Q: A tryptophan sits in a loop of this target, a PAS domain-containing protein from Alphaproteobacteria, among prolines and charged side chains. Facing it is a 91-residue minibinder.

Target: MTISKVPARVGDVATRLRHESSRVIFAYWLSLNDGRLPDYKLWDPIAVPKLMPWCTIVERGGETGFQLRFAGTAVCDFYGEEMTGQAIGGRMDEQARAYYFDGLEEVLTRPCACFMTMQARSKNGRDCLFESLSLPLANADGKSFRIMNHQVIIEEVTYGETKSRFALPDITEWIDIGAGVPDD

Starting binder: GFTQEQIETLLDLGEELADAILAGASEEEKNAIVKRIVKYLLDAGVIAEENVSVFIFAYADRANDPDDTPEERAQDVRKRTQSIVNFMESQ

Computed backbone of the complex, before any changes:
Amino acid sequence: MTISKVPARVGDVATRLRHESSRVIFAYWLSLNDGRLPDYKLWDPIAVPKLMPWCTIVERGGETGFQLRFAGTAVCDFYGEEMTGQAIGGRMDEQARAYYFDGLEEVLTRPCACFMTMQARSKNGRDCLFESLSLPLANADGKSFRIMNHQVIIEEVTYGETKSRFALPDITEWIDIGAGVPDD
Amino acid sequence: GFTQEQIETLLDLGEELADAILAGASEEEKNAIVKRIVKYLLDAGVIAEENVSVFIFAYADRANDPDDTPEERAQDVRKRTQSIVNFMESQ
């Protein structure tokens, strides 16, 4: 991919996000550099204070290769632990973690953005389906090095059975921000 | 609205953090100043309880980022303080 026009494709993404808070976070990220990779310092948590509790910031590091620079209070409350500074993947089964990490690699290295659905289990044992959005942010050299994630509960699972068909986390859509998107 | 004294207090606290950054203060020392800034914002009614952790992160992230020089860190925390002052003046 040598050149791609970003604005038209990126603008259409908002119509496919299910939850309003996802649309608000995405619109904010878009505003920072016209839908292209923005500098991390342009992201101001104070501009979206009601949404930051459900955000995390991911960077390379830790024993698994990715760590949380920031985990919002709602995320921490959901899992029942302080997660900032911790390696990612401790609550995911191996297959879901590998799929999620492949997605993080793509977001950082291409770069591109994406959104997905993801099932996670709360500290109280409740399964929730999240809409999750992963948005890359650049260092001073213009290279993607951190990912702003936002997640929001779109369904709560009634415990009991028959809902065993919850899908594993799956990329719903890759978002081209100027460097294309993955094949398949 | 917010009084001029309240704005001056916030500016003084923001400068205390910037000065600590430029003096090479430890992360622990800088975070203590951050907590005082955010507690002041809460007590003065600038922010609500549910925003405390976001504002702590907003300041600590800029004050302690190893990717930045001390001068960049100090400028960033001053910019954040000024943004809050602008909000207070608009009320």

How are swaps in the binder judged?

A: Each candidate is compared with the incumbent, the best design so far. Structures and outcomes alike are computed, not measured.

Q: Take F57Y+E72K. F57 packs against target P45, M52, I57 and F70, while E72 grazes target K41. Should this bind worse than the start?

A: Yes, it is predicted to be far worse. Y57 hydrogen-bonds to target R146 but leaves P45 and M52, and K72 puts a positive charge near target K41. Lost packing and repulsion could both contribute.

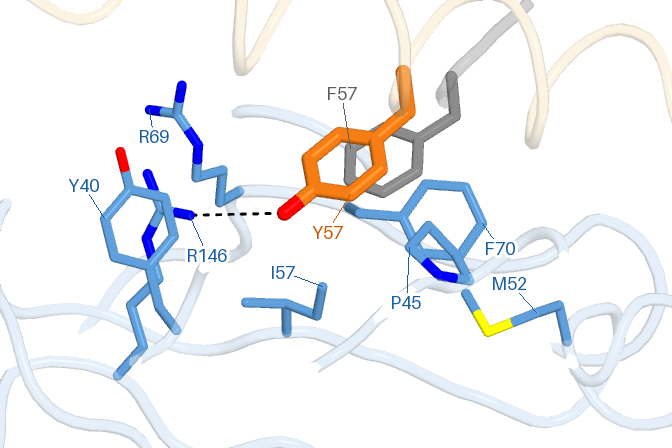
F57Y near target P45, M52, F70 and R146, with the old side chain gray, the new one orange and target residues blue. Only one of the repeated predictions is pictured each time, with dashes for its possible hydrogen bonds; the text follows the consensus of the predictions, so the two can differ.

Q: F55 rests on target I46. What happens to binding with F55L?

A: It likely goes down. Leucine still reaches the same isoleucine, so perhaps the broader aromatic ring covers it better.

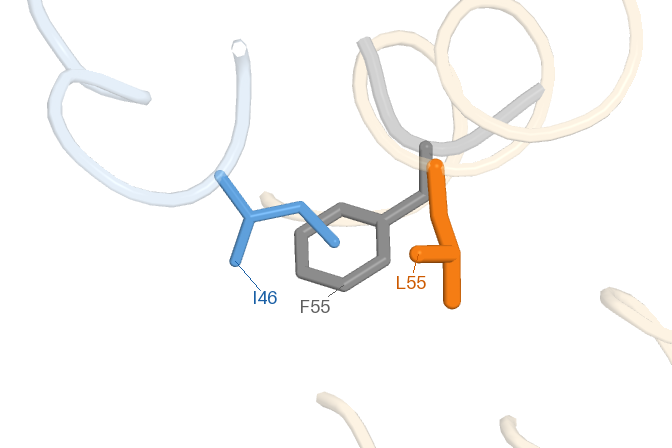
F55L beside target I46.

Q: F57K+R80Y replaces that packed phenylalanine and an arginine that pairs with target D44 and touches I46. Should I expect binding to stay intact or change?

A: Expect a large change for the worse. The pose shifts, K57 lies near the like-charged target R69, and Y80 offers target D44 a hydrogen bond in place of a salt bridge. A charge probably suits the greasy patch at binder position 57 poorly, though neither swap is isolated.

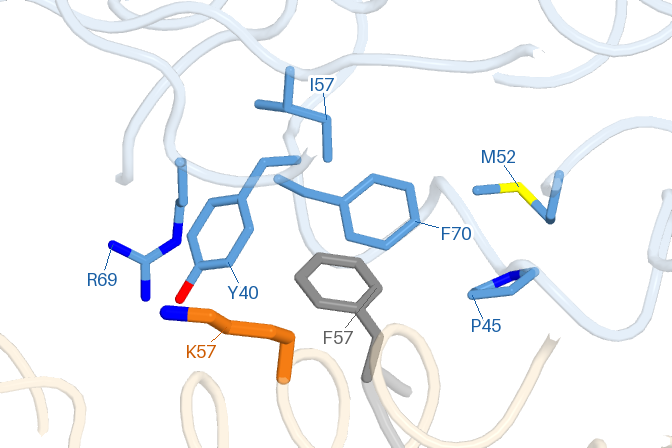
F57K near target P45, M52, R69 and F70.

Q: In the binder's loop, D65 forms salt bridges with target R69 and R146, and D67 brushes target N139 and F145. Would D65W+D67K bind worse?

A: Yes, worse in the prediction. The binder docks differently, with W65 on target P53, T73 and A74, and K67 paired with target D77. These contacts apparently do not make up for the original arrangement.

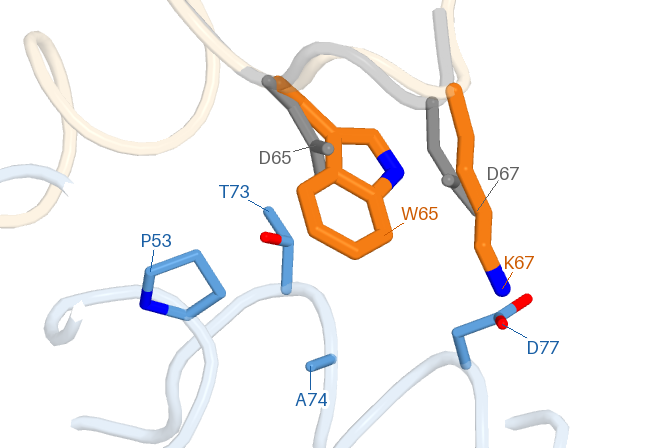
D65W+D67K near target P53, T73, A74 and D77, with the old binder laid onto the new pose.

Q: E72 only skirts target K41, whereas D76 forms a salt bridge with it. What does E72Y+D76K do?

A: Predicted binding drops sharply. Both new side chains hardly reach that lysine, and binder R62 loses its packing there. Replacing the lysine's acidic partner with a positive charge is the likeliest cause.

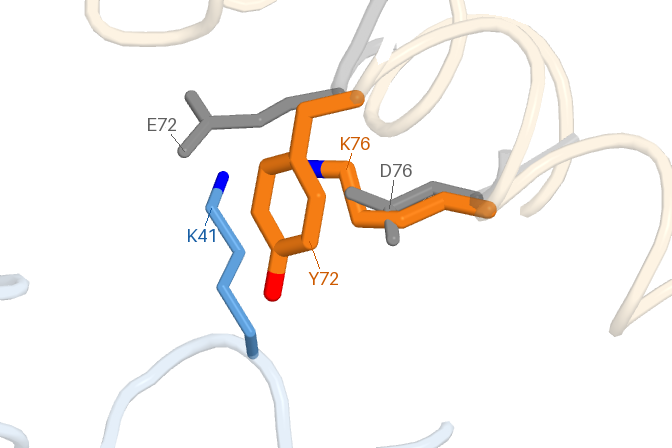
E72Y+D76K around target K41.

Q: L10, in the binder's first helix, has no lasting target contact. Does L10V leave binding intact?

A: It should. Valine also stays clear of the target, which probably explains the tie, even though binder F57 slips off target M52. The starting design remains the incumbent.

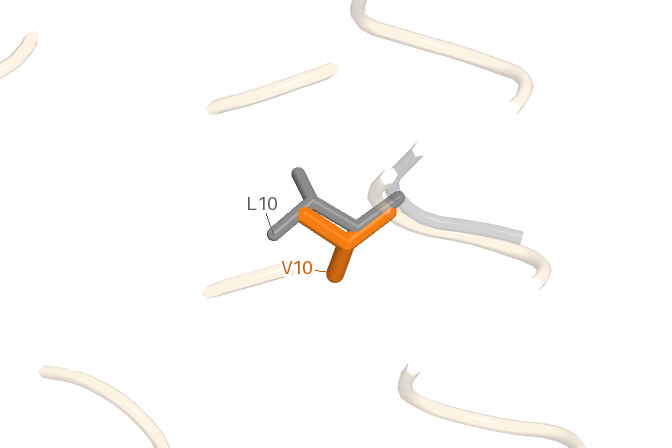
L10V, with no target residue close enough to draw.

Q: R80 pairs with target D44 and leans on I46. Is R80K likely to bind worse?

A: No, it is predicted to be about the same. Lysine keeps both interactions, so it seems an adequate stand-in here, but the swap is not kept.

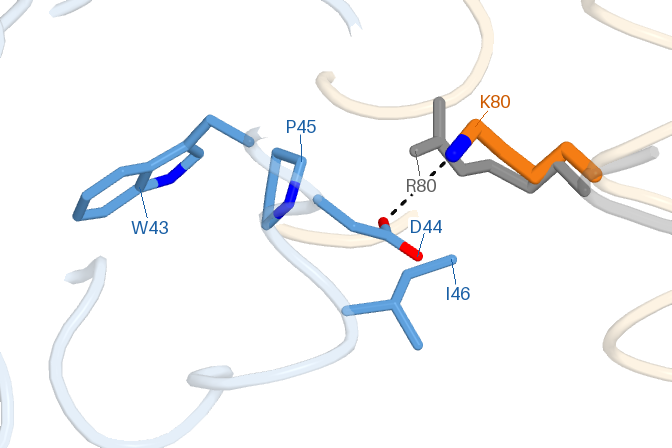
R80K near target W43, D44, P45 and I46.

Q: D61 packs against and hydrogen-bonds to target Y40, and forms a salt bridge with R69. What happens with D61N?

A: Binding likely falls a long way. N61 hydrogen-bonds to target R69, but its salt bridge and tyrosine contacts are gone. Since asparagine is almost the same size as aspartate, the negative charge appears to be what matters.

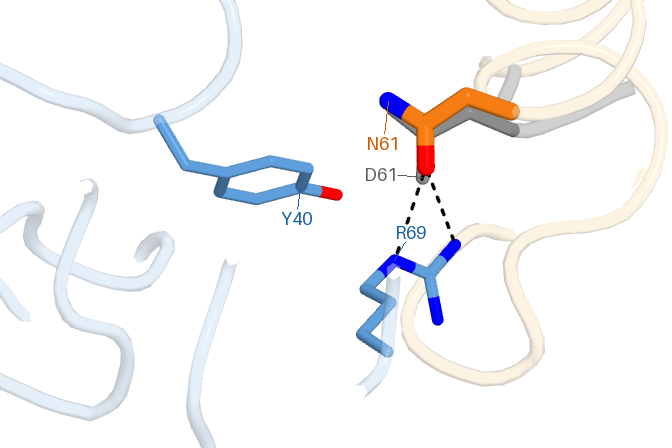
D61N beside target Y40 and R69.

Q: A32, in the binder's second helix, makes no steady contact with the target. Would A32E change anything?

A: Binding is expected to hold. The glutamate finds no target partner either, so its charge presumably has little to act on.

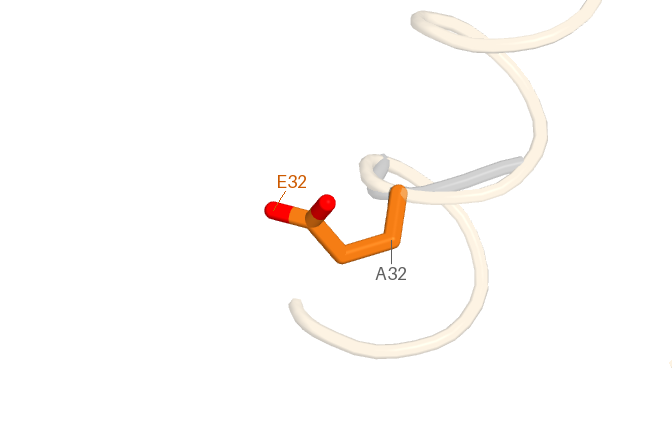
A32E, with no target residue within drawing range.

Q: S53 just brushes target T73. Should S53A bind worse?

A: No, the prediction is about level. Alanine makes the same glancing contact, suggesting that the serine hydroxyl adds little. Neither this swap nor A32E is carried forward.

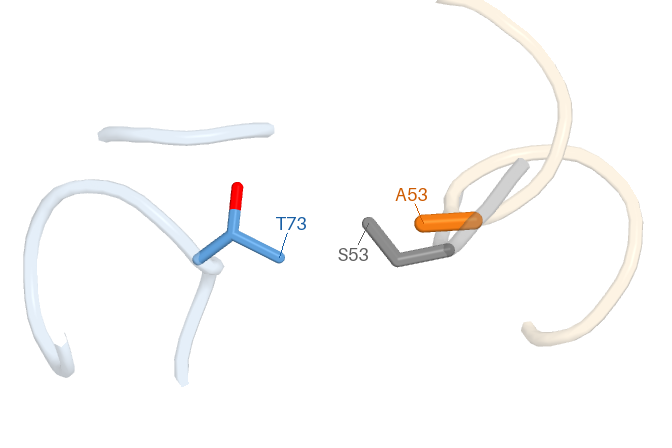
S53A beside target T73.

Q: D61N+D68R alters the aspartate at target Y40 and R69, plus a loop aspartate paired with target K41. How does binding fare?

A: It likely declines steeply. N61 is left with a hydrogen bond to target R69. R68 finds target D39 and A140 but sits near the positive K41, and binder D65 loses its salt bridges. D61N alone already fares far worse, so the share of D68R is unclear.

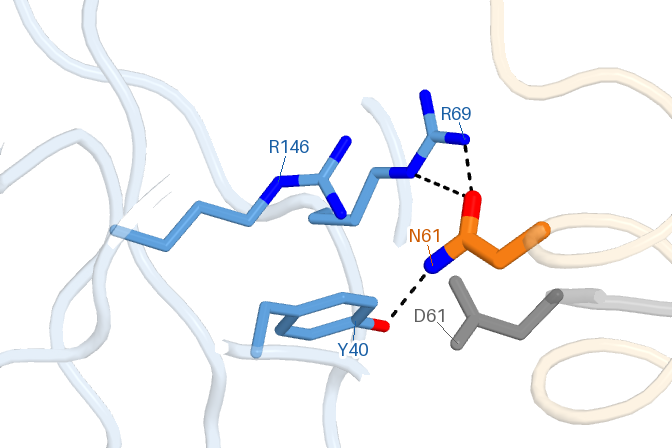
D61N near target Y40, R69 and R146.

Q: Both residues in Q75E+I84V lie in the binder's fourth helix. Q75 has no stable target contact, and I84 grazes target I46. Is binding preserved or altered?

A: Altered for the better, by prediction, and this becomes the incumbent. Neither new residue holds a steady target contact. Binder S83 gains a hydrogen bond to target D44, while binder F57 leaves target M52 and binder D65 gives up its salt bridges. The contacts do not clearly explain the gain, and neither swap can be credited alone.

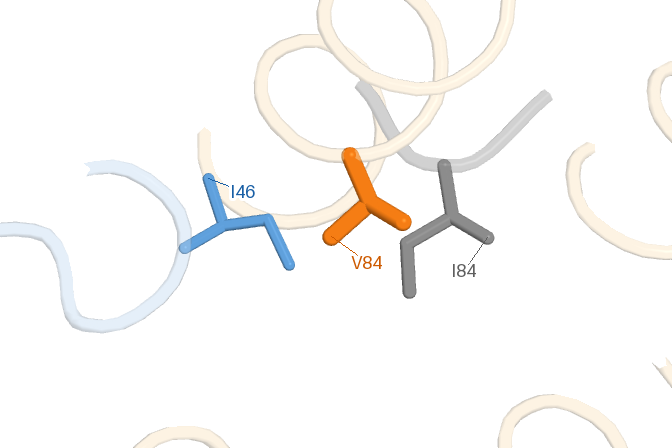
I84V near target I46.

Q: In this incumbent, V54 nestles against target P45, M52 and F70, and D61 still holds target Y40 and R69. Would V54L+D61F bind worse?

A: Yes, far worse as modelled. No reliable pose emerges, so there are no new contacts to read. Losing the aspartate's charge is a plausible cause, and the larger leucine may add to it.

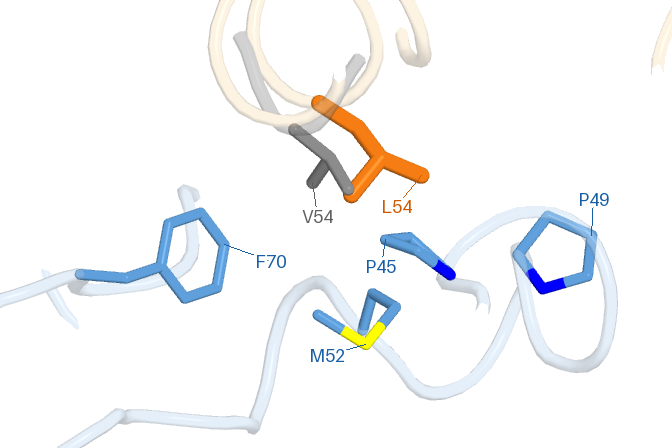
V54L with target P45, P49, M52 and F70.

Q: R80 now hydrogen-bonds to the backbone of target W43 as well as pairing with D44. What does R80K do in this setting?

A: Binding likely weakens. Lysine keeps the salt bridge but loses the backbone bond, with no new contact of its own to compensate. That bond is absent from the starting design, which may be why the same swap is neutral there.

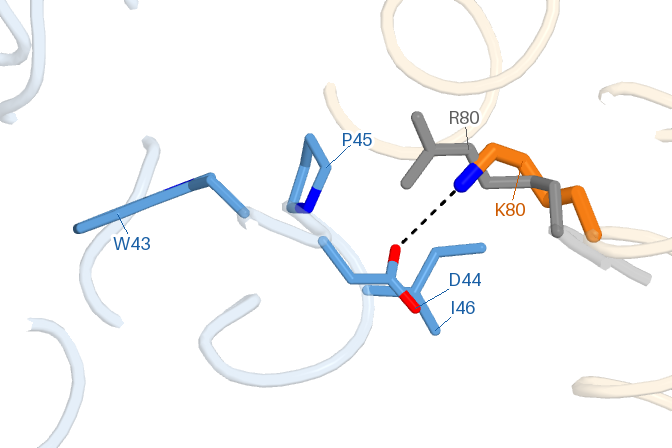
R80K beside target W43, D44, P45 and I46.

Q: E50 lies against target P53 and makes a backbone hydrogen bond with T73, while D61 engages target Y40 and R69. Does binding survive E50L+D61Q unchanged?

A: No, it is predicted to be much poorer. L50 retains the glutamate's contacts and adds packing on target T73, but Q61 scarcely reaches target Y40, R69 or R146. As with asparagine, a neutral amide seems unable to replace the aspartate.

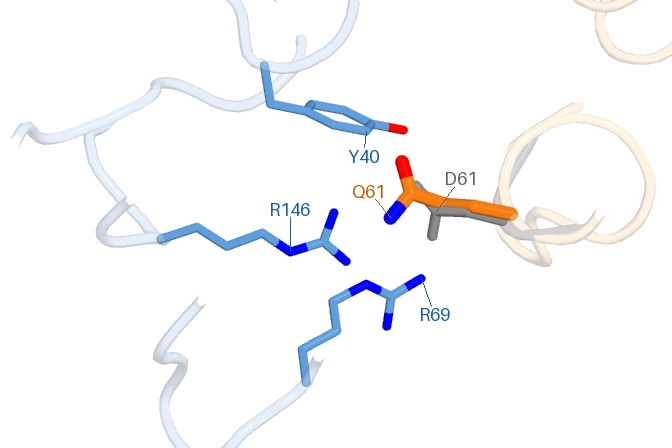
D61Q near target Y40, R69 and R146.

Q: V54I enlarges the side chain sitting on target P45, M52 and F70. Should it bind worse than the incumbent?

A: Yes, a decline is predicted. Isoleucine touches the same residues, and binder D65 regains its salt bridges, but binder S83 loses its bond to target D44. The extra carbon may nudge the binder out of a snug fit.

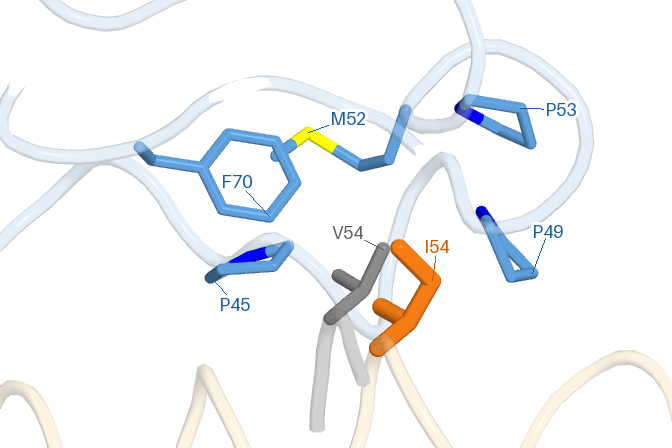
V54I among target P45, P49, M52, P53 and F70.

Q: R80M replaces the arginine bonded to target D44 and the W43 backbone. What happens to binding?

A: It likely goes up, and the swap is kept. M80 packs against target P45, binder V54 and F57 both reach target W43, and binder R62 takes over the bond to that tryptophan's backbone, no longer crowding target K41. Unlike lysine, methionine seems to repay the lost polar contacts with nonpolar packing and a better seating of its neighbours.

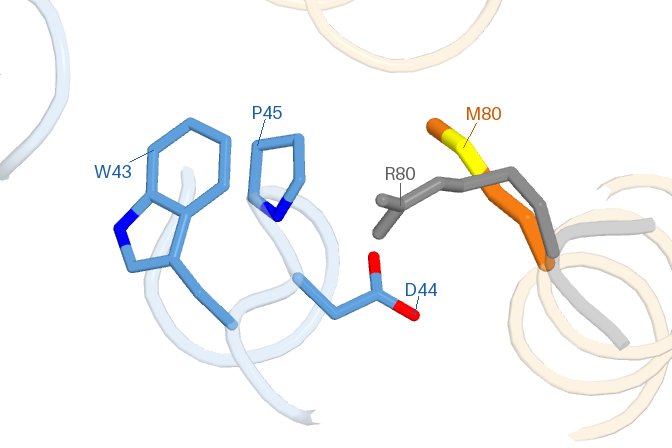
R80M beside target W43, D44 and P45.

Q: Which design is best overall?

A: The one carrying Q75E+I84V+R80M. It is predicted to bind far better than the start, with a confidently modelled interface.

Final binder: GFTQEQIETLLDLGEELADAILAGASEEEKNAIVKRIVKYLLDAGVIAEENVSVFIFAYADRANDPDDTPEERAEDVRKMTQSVVNFMESQ

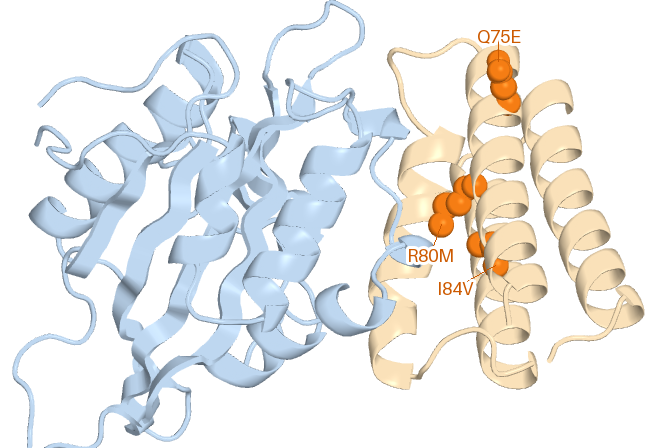
The final complex, with the target pale blue, the binder pale orange and side chains that differ from the start as orange spheres.

Q: What does this target want from a binder?

A: The predictions favor well-fitted nonpolar side chains over target W43, P45, I46, M52 and F70. On the binder, that means valine rather than isoleucine at 54, phenylalanine rather than leucine at 55, probably phenylalanine at 57, and methionine rather than a positive charge at 80. Binder A58, V84 and F87 complete that cover.

Beside this patch, they favor acids facing the target's positive charges. The clearest case is binder D61 at target Y40 and R69, where every candidate replacing it fares far worse. Binder D68 and D76 pair with target K41, though the evidence for them comes from combined swaps. Binder R62 and S83 add hydrogen bonds to the target's W43 backbone and D44.

The salt bridges of binder D65 look dispensable, and the swaps at binder positions 10, 32 and 53 make little predicted difference. The things to avoid are neutralizing binder D61, adding bulk at binder position 54, and placing positive charges near target K41 or R69.